# Mutations in a nanobody designed against a carboxymuconolactone decarboxylase family protein

Target, from Pseudomonadota: MLINSIYGNIYQRGVLTTKERHIATLSALIAMGGSKRQLSFQGLAAYKLGITKEEIQEILIQNAIFSGFTRAMNAAVLLDEAYKKYVQGKDSEA

Starting nanobody (VHH): QVQLVESGGGSVQAGGSLRLSCAASGSISSIVAVGWYRQAPGKQRELVAAILSSGFTLYADFVKGRFTISRDNAKNTVYLQMNSLKPEDTAVYYCKAYDWIDRENLDIESYWGQGTQVTVSS

Co-folded model of the target and the binder:
Amino acid sequence: MLINSIYGNIYQRGVLTTKERHIATLSALIAMGGSKRQLSFQGLAAYKLGITKEEIQEILIQNAIFSGFTRAMNAAVLLDEAYKKYVQGKDSEA
Amino acid sequence: QVQLVESGGGSVQAGGSLRLSCAASGSISSIVAVGWYRQAPGKQRELVAAILSSGFTLYADFVKGRFTISRDNAKNTVYLQMNSLKPEDTAVYYCKAYDWIDRENLDIESYWGQGTQVTVSS
């Protein structure tokens, strides 16, 4: 797990879990729209942190309402690519 | 470039079902995503459902479990099964494909089908 090397101490402040904080991070990147490489990287990190494919779907559905379907669909493509990379990386570790 | 042809629209009474098809001329499995959108008269085009190449699906909130998107790679076709149709579902339904312009720069292109009319009468 790369929490300290990627996110510094912010994820370790308590009150919110690591997973809750990363969901908030993903939602911010989706709403901003212009951070394609960060969204791809943080999407891969999300799966490594144990955020499930189903939870990513729920984040995207919520963002379609609040951030619009263009930003939600652009994010969906990037998060889908991140999922494929995550699956490939797990196969290599086996 | 993939060409998209929608079919399966028509008229149905409220409570009925239709299955829309979006057939692709190229391999549908190589396309990053396919979405179904709809446009009712006087309204903007809105997302109904999408299916991603990994199998992720997304549904608009108004779908409420009534519609199911699926993909048949052998037939190069994406389907939208629409059940429990209501008059407010009346619209032209479009499929839209998403593909990479430049994978290294994460640039996506998209293109539309021609649309198929769905009319739901009371």

Numbering is sequential along each chain and follows no antibody scheme. All structures and binding effects described here are computed predictions, not measurements.

The site is helical, with a nonpolar patch (target F69, M73, A76, V77 and L78) bordered by charged residues. In the starting design, the binder's CDR2 covers part of this patch and hydrogen-bonds to target K53, Q57, D80 and K84. CDR3 shares the patch and forms salt bridges to target K36 and E81. Each step mutates the current lead, meaning the best design so far, initially the starting nanobody.

## Step 1: L52K and S54L

With L52K and S54L, the binder is predicted to bind far less tightly. In CDR2, L52 lies against target A76, V77 and D80, while S54 hydrogen-bonds to target K53 and D80. The variant cannot be placed reliably. A charge at the nonpolar patch or added bulk at position 54 could be responsible, and neither mutation is kept.

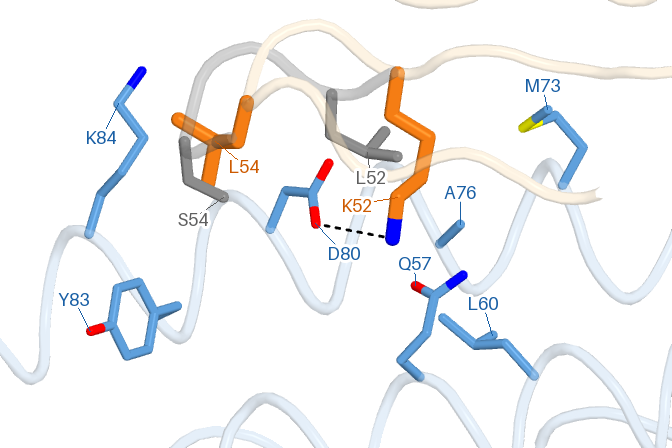
L52K and S54L near target A76, D80 and K84, with old side chains gray, new ones orange and target residues blue. Only one of the repeated predictions is pictured each time, with dashes for its possible hydrogen bonds; the text goes by what most predictions agree on, which may be fewer bonds.

## Step 2: S53G and Y98L

When S53G and Y98L are introduced into the current lead, predicted binding declines sharply. Glycine removes the hydroxyl of binder S53, which hydrogen-bonds to target D80 and K84, and leucine replaces a CDR3 ring that rests on target M73 and V77. No dependable complex emerges to show which change matters more, and both are dropped.

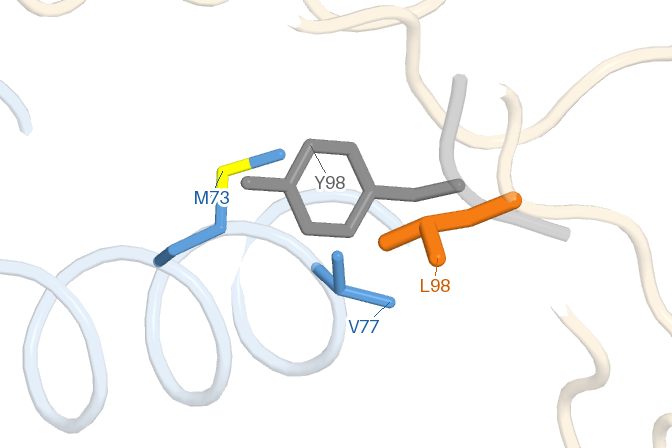
Y98L beside target M73 and V77.

## Step 3: S53N and L106M

Scoring S53N with L106M suggests poorer binding, so the lead stands. Binder N53 only grazes target K84, losing the serine's hydrogen bonds, and binder L47 and L52 lose contact with target M73 and V77, respectively. In CDR3, M106 retains the leucine's contacts with target K36, R37 and L78 and adds a backbone hydrogen bond to K36. S53N is thus the likelier cause, although it is not isolated.

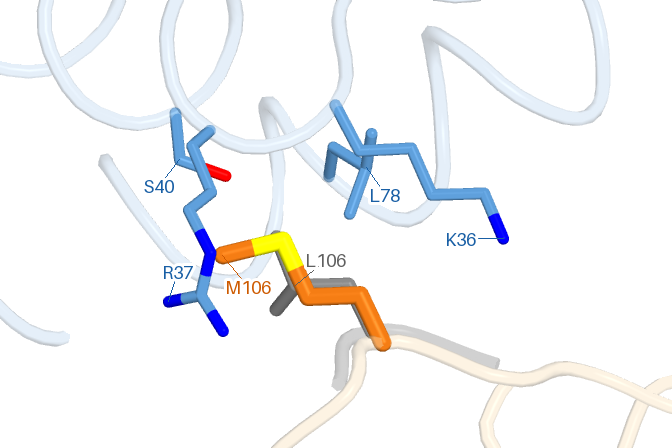
L106M among target K36, R37, S40 and L78.

## Step 4: S54G and F56G

With S54G and F56G, the binder is expected to bind less tightly, and the pair is discarded. Binder G54 keeps the backbone hydrogen bonds to target K53 and D80 but lacks the side-chain bond to D80. Binder F56 leans on target K53, which G56 hardly reaches. Lost packing and a more flexible CDR2 may both contribute.

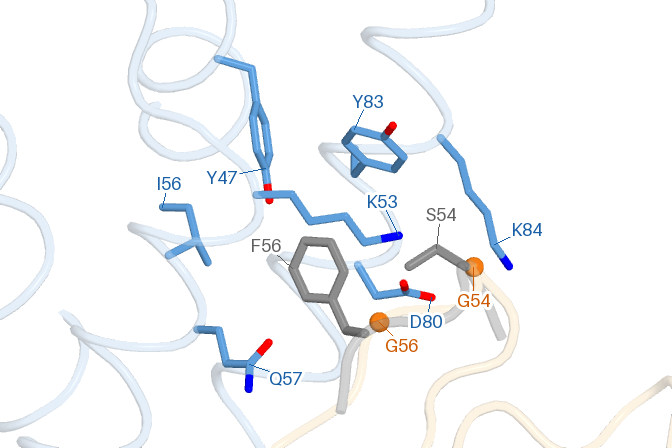
S54G and F56G near target K53, Q57 and D80.

## Step 5: L52N and Y98Q

When L52N and Y98Q enter the current lead, modelled binding falls steeply, and neither is retained. Binder L52 and Y98 together cover target M73, A76 and V77. The variant has no trustworthy placement, but polar amides would plausibly pay to shed water on this patch and find few hydrogen-bond partners in return.

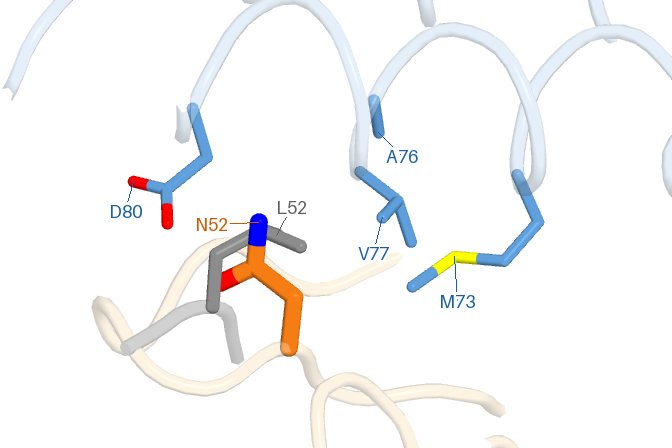
L52N facing target M73, A76, V77 and D80.

## Step 6: S54N

Scoring S54N suggests much poorer binding, and serine stays. Binder S54 sits close to target K53 and D80, bonding to both through its backbone and to D80 through its hydroxyl. No reliable complex is found with asparagine. Since it can also form hydrogen bonds, its larger size is the more plausible problem.

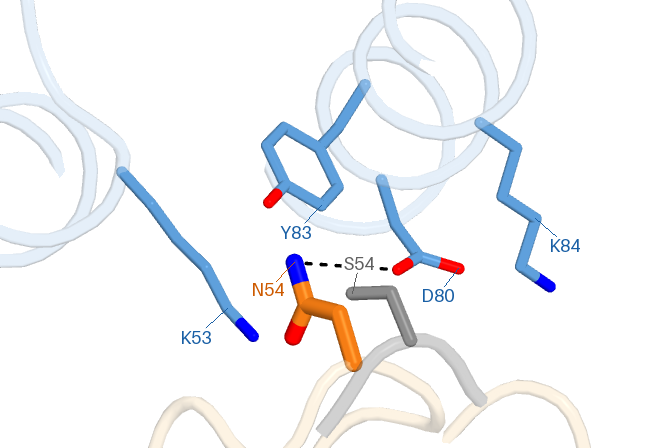
S54N beside target K53, D80, Y83 and K84.

## Step 7: L52G

With L52G, the binder is predicted to bind less tightly, so leucine is kept. Its contacts with target A76, V77 and D80 shrink to a marginal one with D80. Binder F56 gains contact with target D80, while binder L47 loses target M73. The leucine side chain appears to provide useful cover for the nonpolar patch.

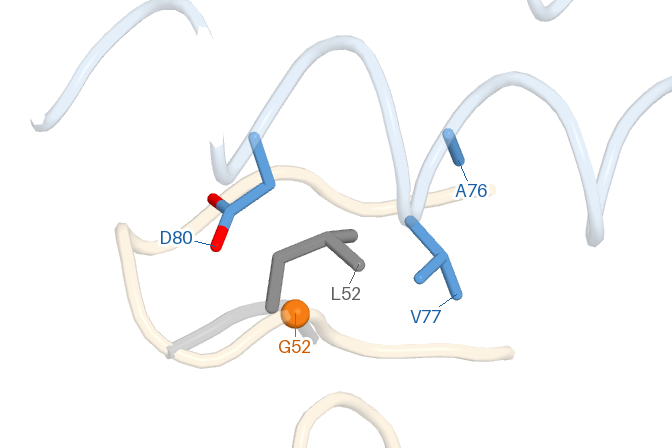
L52G opposite target A76, V77 and D80.

## Step 8: G55F and D107G

When G55F and D107G are introduced, predicted binding declines greatly, and the lead is unchanged. Binder G55 has no consistent target contact, whereas D107 in CDR3 forms a salt bridge with target K36. The variant's placement is uncertain. Removing that charge, straining CDR2 with a bulky ring, or both could explain the result.

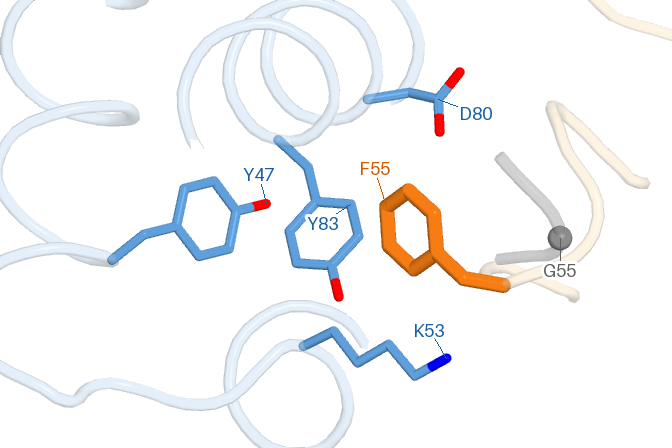
G55F near target Y47, K53, D80 and Y83.

## Step 9: S54A

Scoring S54A suggests better binding, and this variant becomes the current lead. Binder A54 gives up the hydroxyl bond to target D80, keeps the backbone bonds to K53 and D80, and nestles against D80 and K84. Binder F56 gains contact with target L60 and D80, and binder L58 takes over from L47 at target M73. The hydroxyl seems dispensable, and a compact methyl group may let the loop settle better.

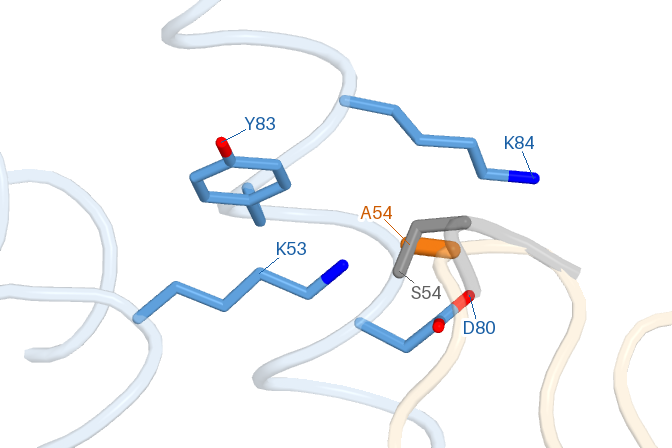
S54A beside target K53, D80, Y83 and K84.

## Step 10: F56I

With F56I, the modelled binder appears to bind about as tightly, so the lead stays. Binder F56 contacts target K53, I56, Q57, L60 and D80. Isoleucine trades target I56 and Q57 for L79 and adds a backbone hydrogen bond to D80, as does binder G55. Binder E46 reaches target F69, and binder L58 exchanges target M73 for Q57. However, binder S53 and A54 lose their hydrogen bonds to target K84 and K53, respectively. Gains and losses seem to cancel.

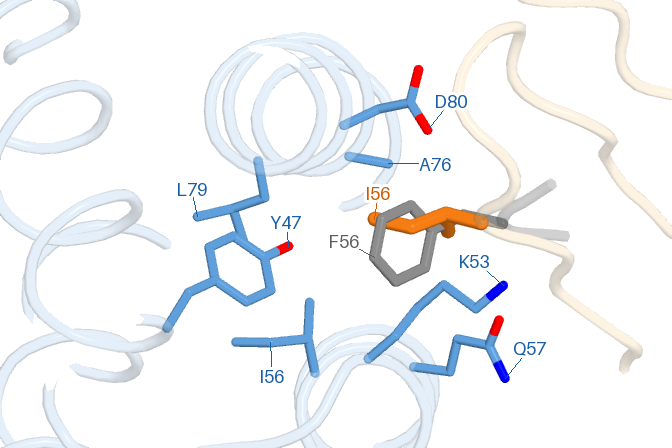
F56I among target K53, I56, Q57, L79 and D80.

## Step 11: F56I and W100R

When F56I and W100R are introduced together, predicted binding improves, and both are carried forward. The contacts around CDR2 rearrange as in step 10. In CDR3, W100 lies against target V77 and E81, whereas R100 forms a salt bridge with E81. Because F56I alone is about neutral, the gain points to W100R, at least alongside binder I56. A positive side chain probably suits the glutamate better than an aromatic ring does.

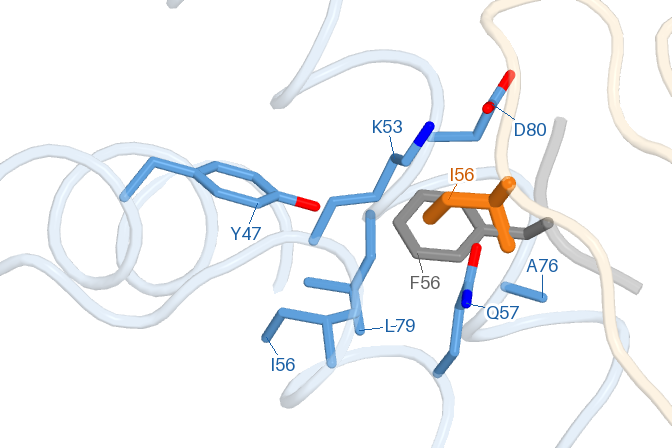
F56I with target K53, A76, L79 and D80.

## Step 12: A33V

Scoring A33V suggests far poorer binding, and it is not adopted. In CDR1, A33 only brushes target M73 and V77. Valine might seem able to fill the gap, yet no convincing complex results. The contacts do not explain this, though a branched side chain may crowd neighbouring binder residues.

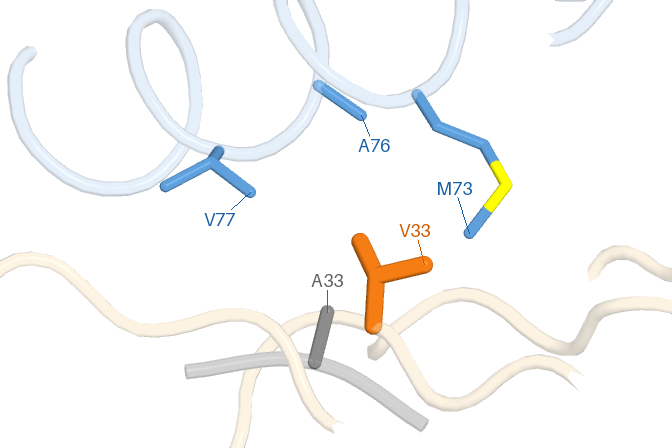
A33V near target M73, A76 and V77.

## Step 13: A54D

With A54D, the binder is expected to bind much less tightly, so alanine remains. Binder A54 fits against target D80 and K84, with its backbone bonded to D80. The variant cannot be positioned with confidence. Aspartate would add bulk and a negative charge beside target D80, probably outweighing any attraction to K84.

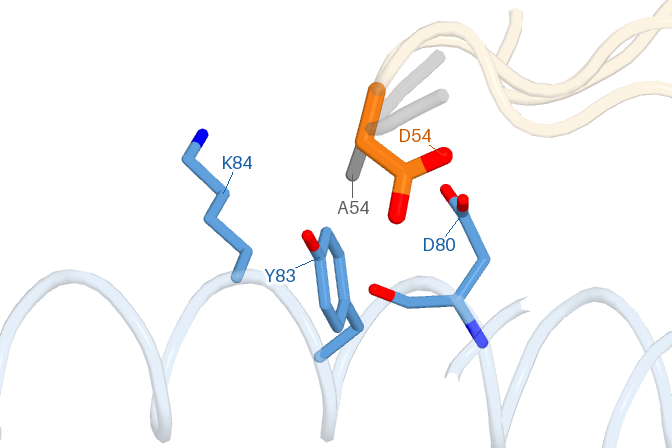
A54D laid onto the earlier design's pose, beside target D80, Y83 and K84.

## Step 14: A50P and R100Q

When A50P and R100Q enter the current lead, computed binding drops sharply, and both are rejected. Binder P50 still touches target M73, but binder Q100 loses the salt bridge and scarcely meets target E81. Binder V32 shifts from target V77 to E81, and binder E46 and L58 lose target F69 and Q57, although the hydrogen bonds lost with F56I return. The missing charge may matter, as may proline's constraint on the backbone.

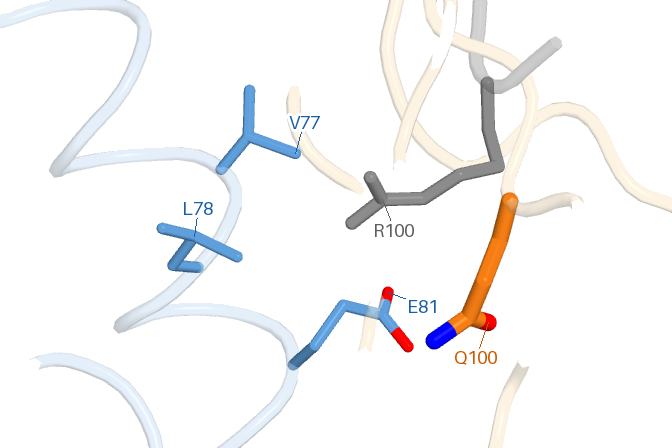
R100Q near target V77, L78 and E81.

## Step 15: Y59F and I108M

Scoring Y59F with I108M suggests essentially unchanged binding, and the lead is retained. Either ring at binder position 59 only skims target I61. In CDR3, M108 preserves the isoleucine's contact with target V77 and extends to N74, without evident benefit for the pair.

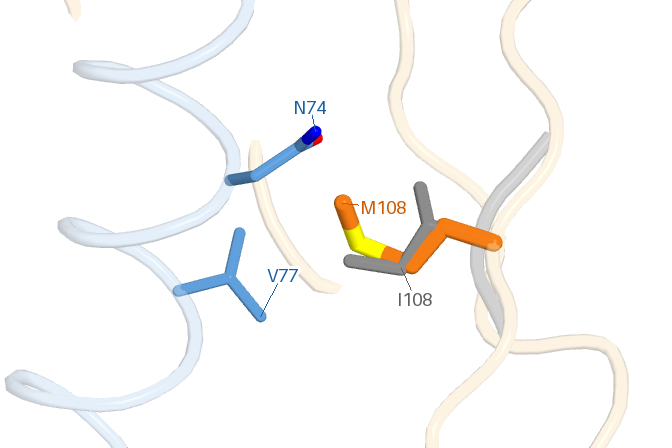
I108M beside target N74 and V77.

## Step 16: I56F and D107E

With I56F and D107E, the binder is predicted to bind less tightly, and neither is kept. Binder F56 resumes its earlier contacts, and positions 55 and 56 lose their backbone bonds to target D80. Binder E107 maintains the salt bridge to target K36, while binder S53 and L106 gain hydrogen bonds to target K84 and K36. The neutral exchange in step 10 casts suspicion on the longer glutamate, but that comparison lacks R100, so the cause is unresolved.

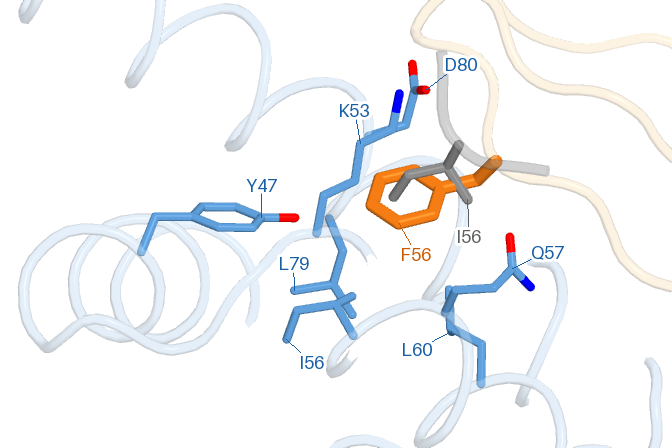
I56F among target K53, Q57, L60, L79 and D80.

## Step 17: T57I

When T57I is introduced, predicted binding improves, giving a new lead. Both threonine and isoleucine hydrogen-bond to target Q57 through the backbone, and binder G55 now gains a backbone bond to target K53. The new side chain makes no additional target contact, so it may act indirectly by favouring a suitable CDR2 shape.

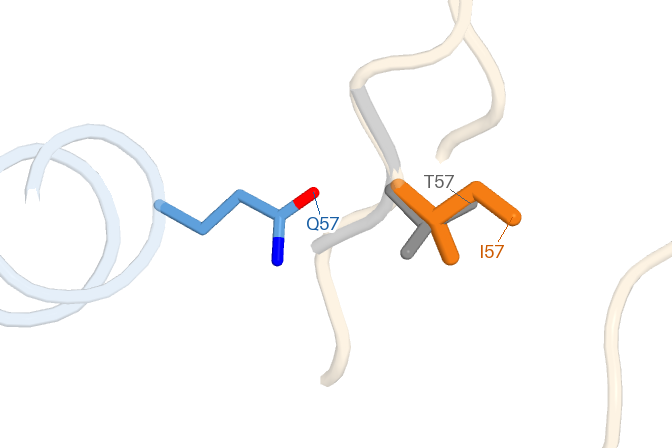
Binder T57I beside target Q57.

## Step 18: G55I

Scoring G55I suggests far poorer binding, and glycine is retained. Binder G55 makes backbone hydrogen bonds to target K53 and D80, whereas the variant finds no reliable binding mode. The loop probably needs a backbone shape or a close approach that glycine allows and bulky residues do not, which would also fit step 8.

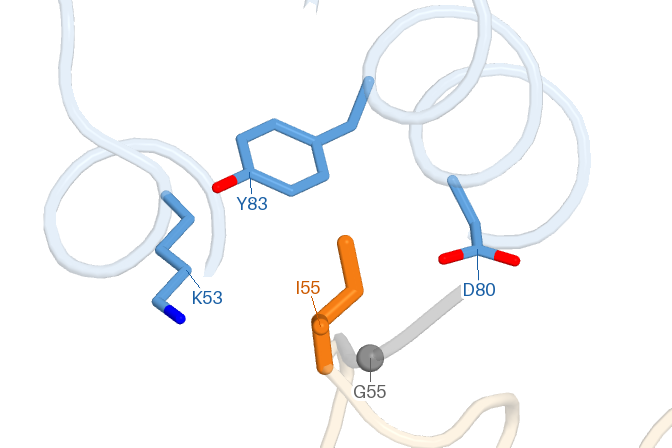
G55I near target K53, D80 and Y83.

## The final design and what the target favours

The best design comes from step 17. It carries S54A, F56I, T57I and W100R and is predicted to bind far better than the starting nanobody.

Final sequence: QVQLVESGGGSVQAGGSLRLSCAASGSISSIVAVGWYRQAPGKQRELVAAILSAGIILYADFVKGRFTISRDNAKNTVYLQMNSLKPEDTAVYYCKAYDRIDRENLDIESYWGQGTQVTVSS

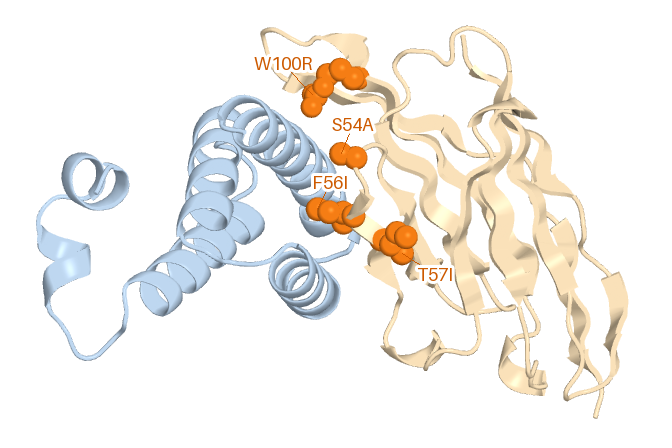
The final complex, with the target pale blue, the binder pale orange and side chains that differ from the start as orange spheres.

The predictions favour a CDR2 whose backbone hydrogen-bonds to target K53, Q57 and especially D80. In the binder, this goes with a small alanine at 54, glycine at 55 and isoleucine at 57. Position 56 accepts a sizeable hydrophobic residue, with isoleucine and phenylalanine about equal when compared alone.

They also favour covering the nonpolar patch with binder L52, Y98, L106 and I108, although only L52 is tested on its own. At the rim, they favour complementary charges, with binder R100 facing target E81 and binder D107 facing target K36.

The clearest changes to avoid in the binder are larger or acidic residues at 54, bulk at 55, valine at 33 and removal of the L52 side chain. Paired mutations give less certain warnings against polar residues at 52, proline at 50, glycine at 56 and replacement of S53, Y98, R100 or D107.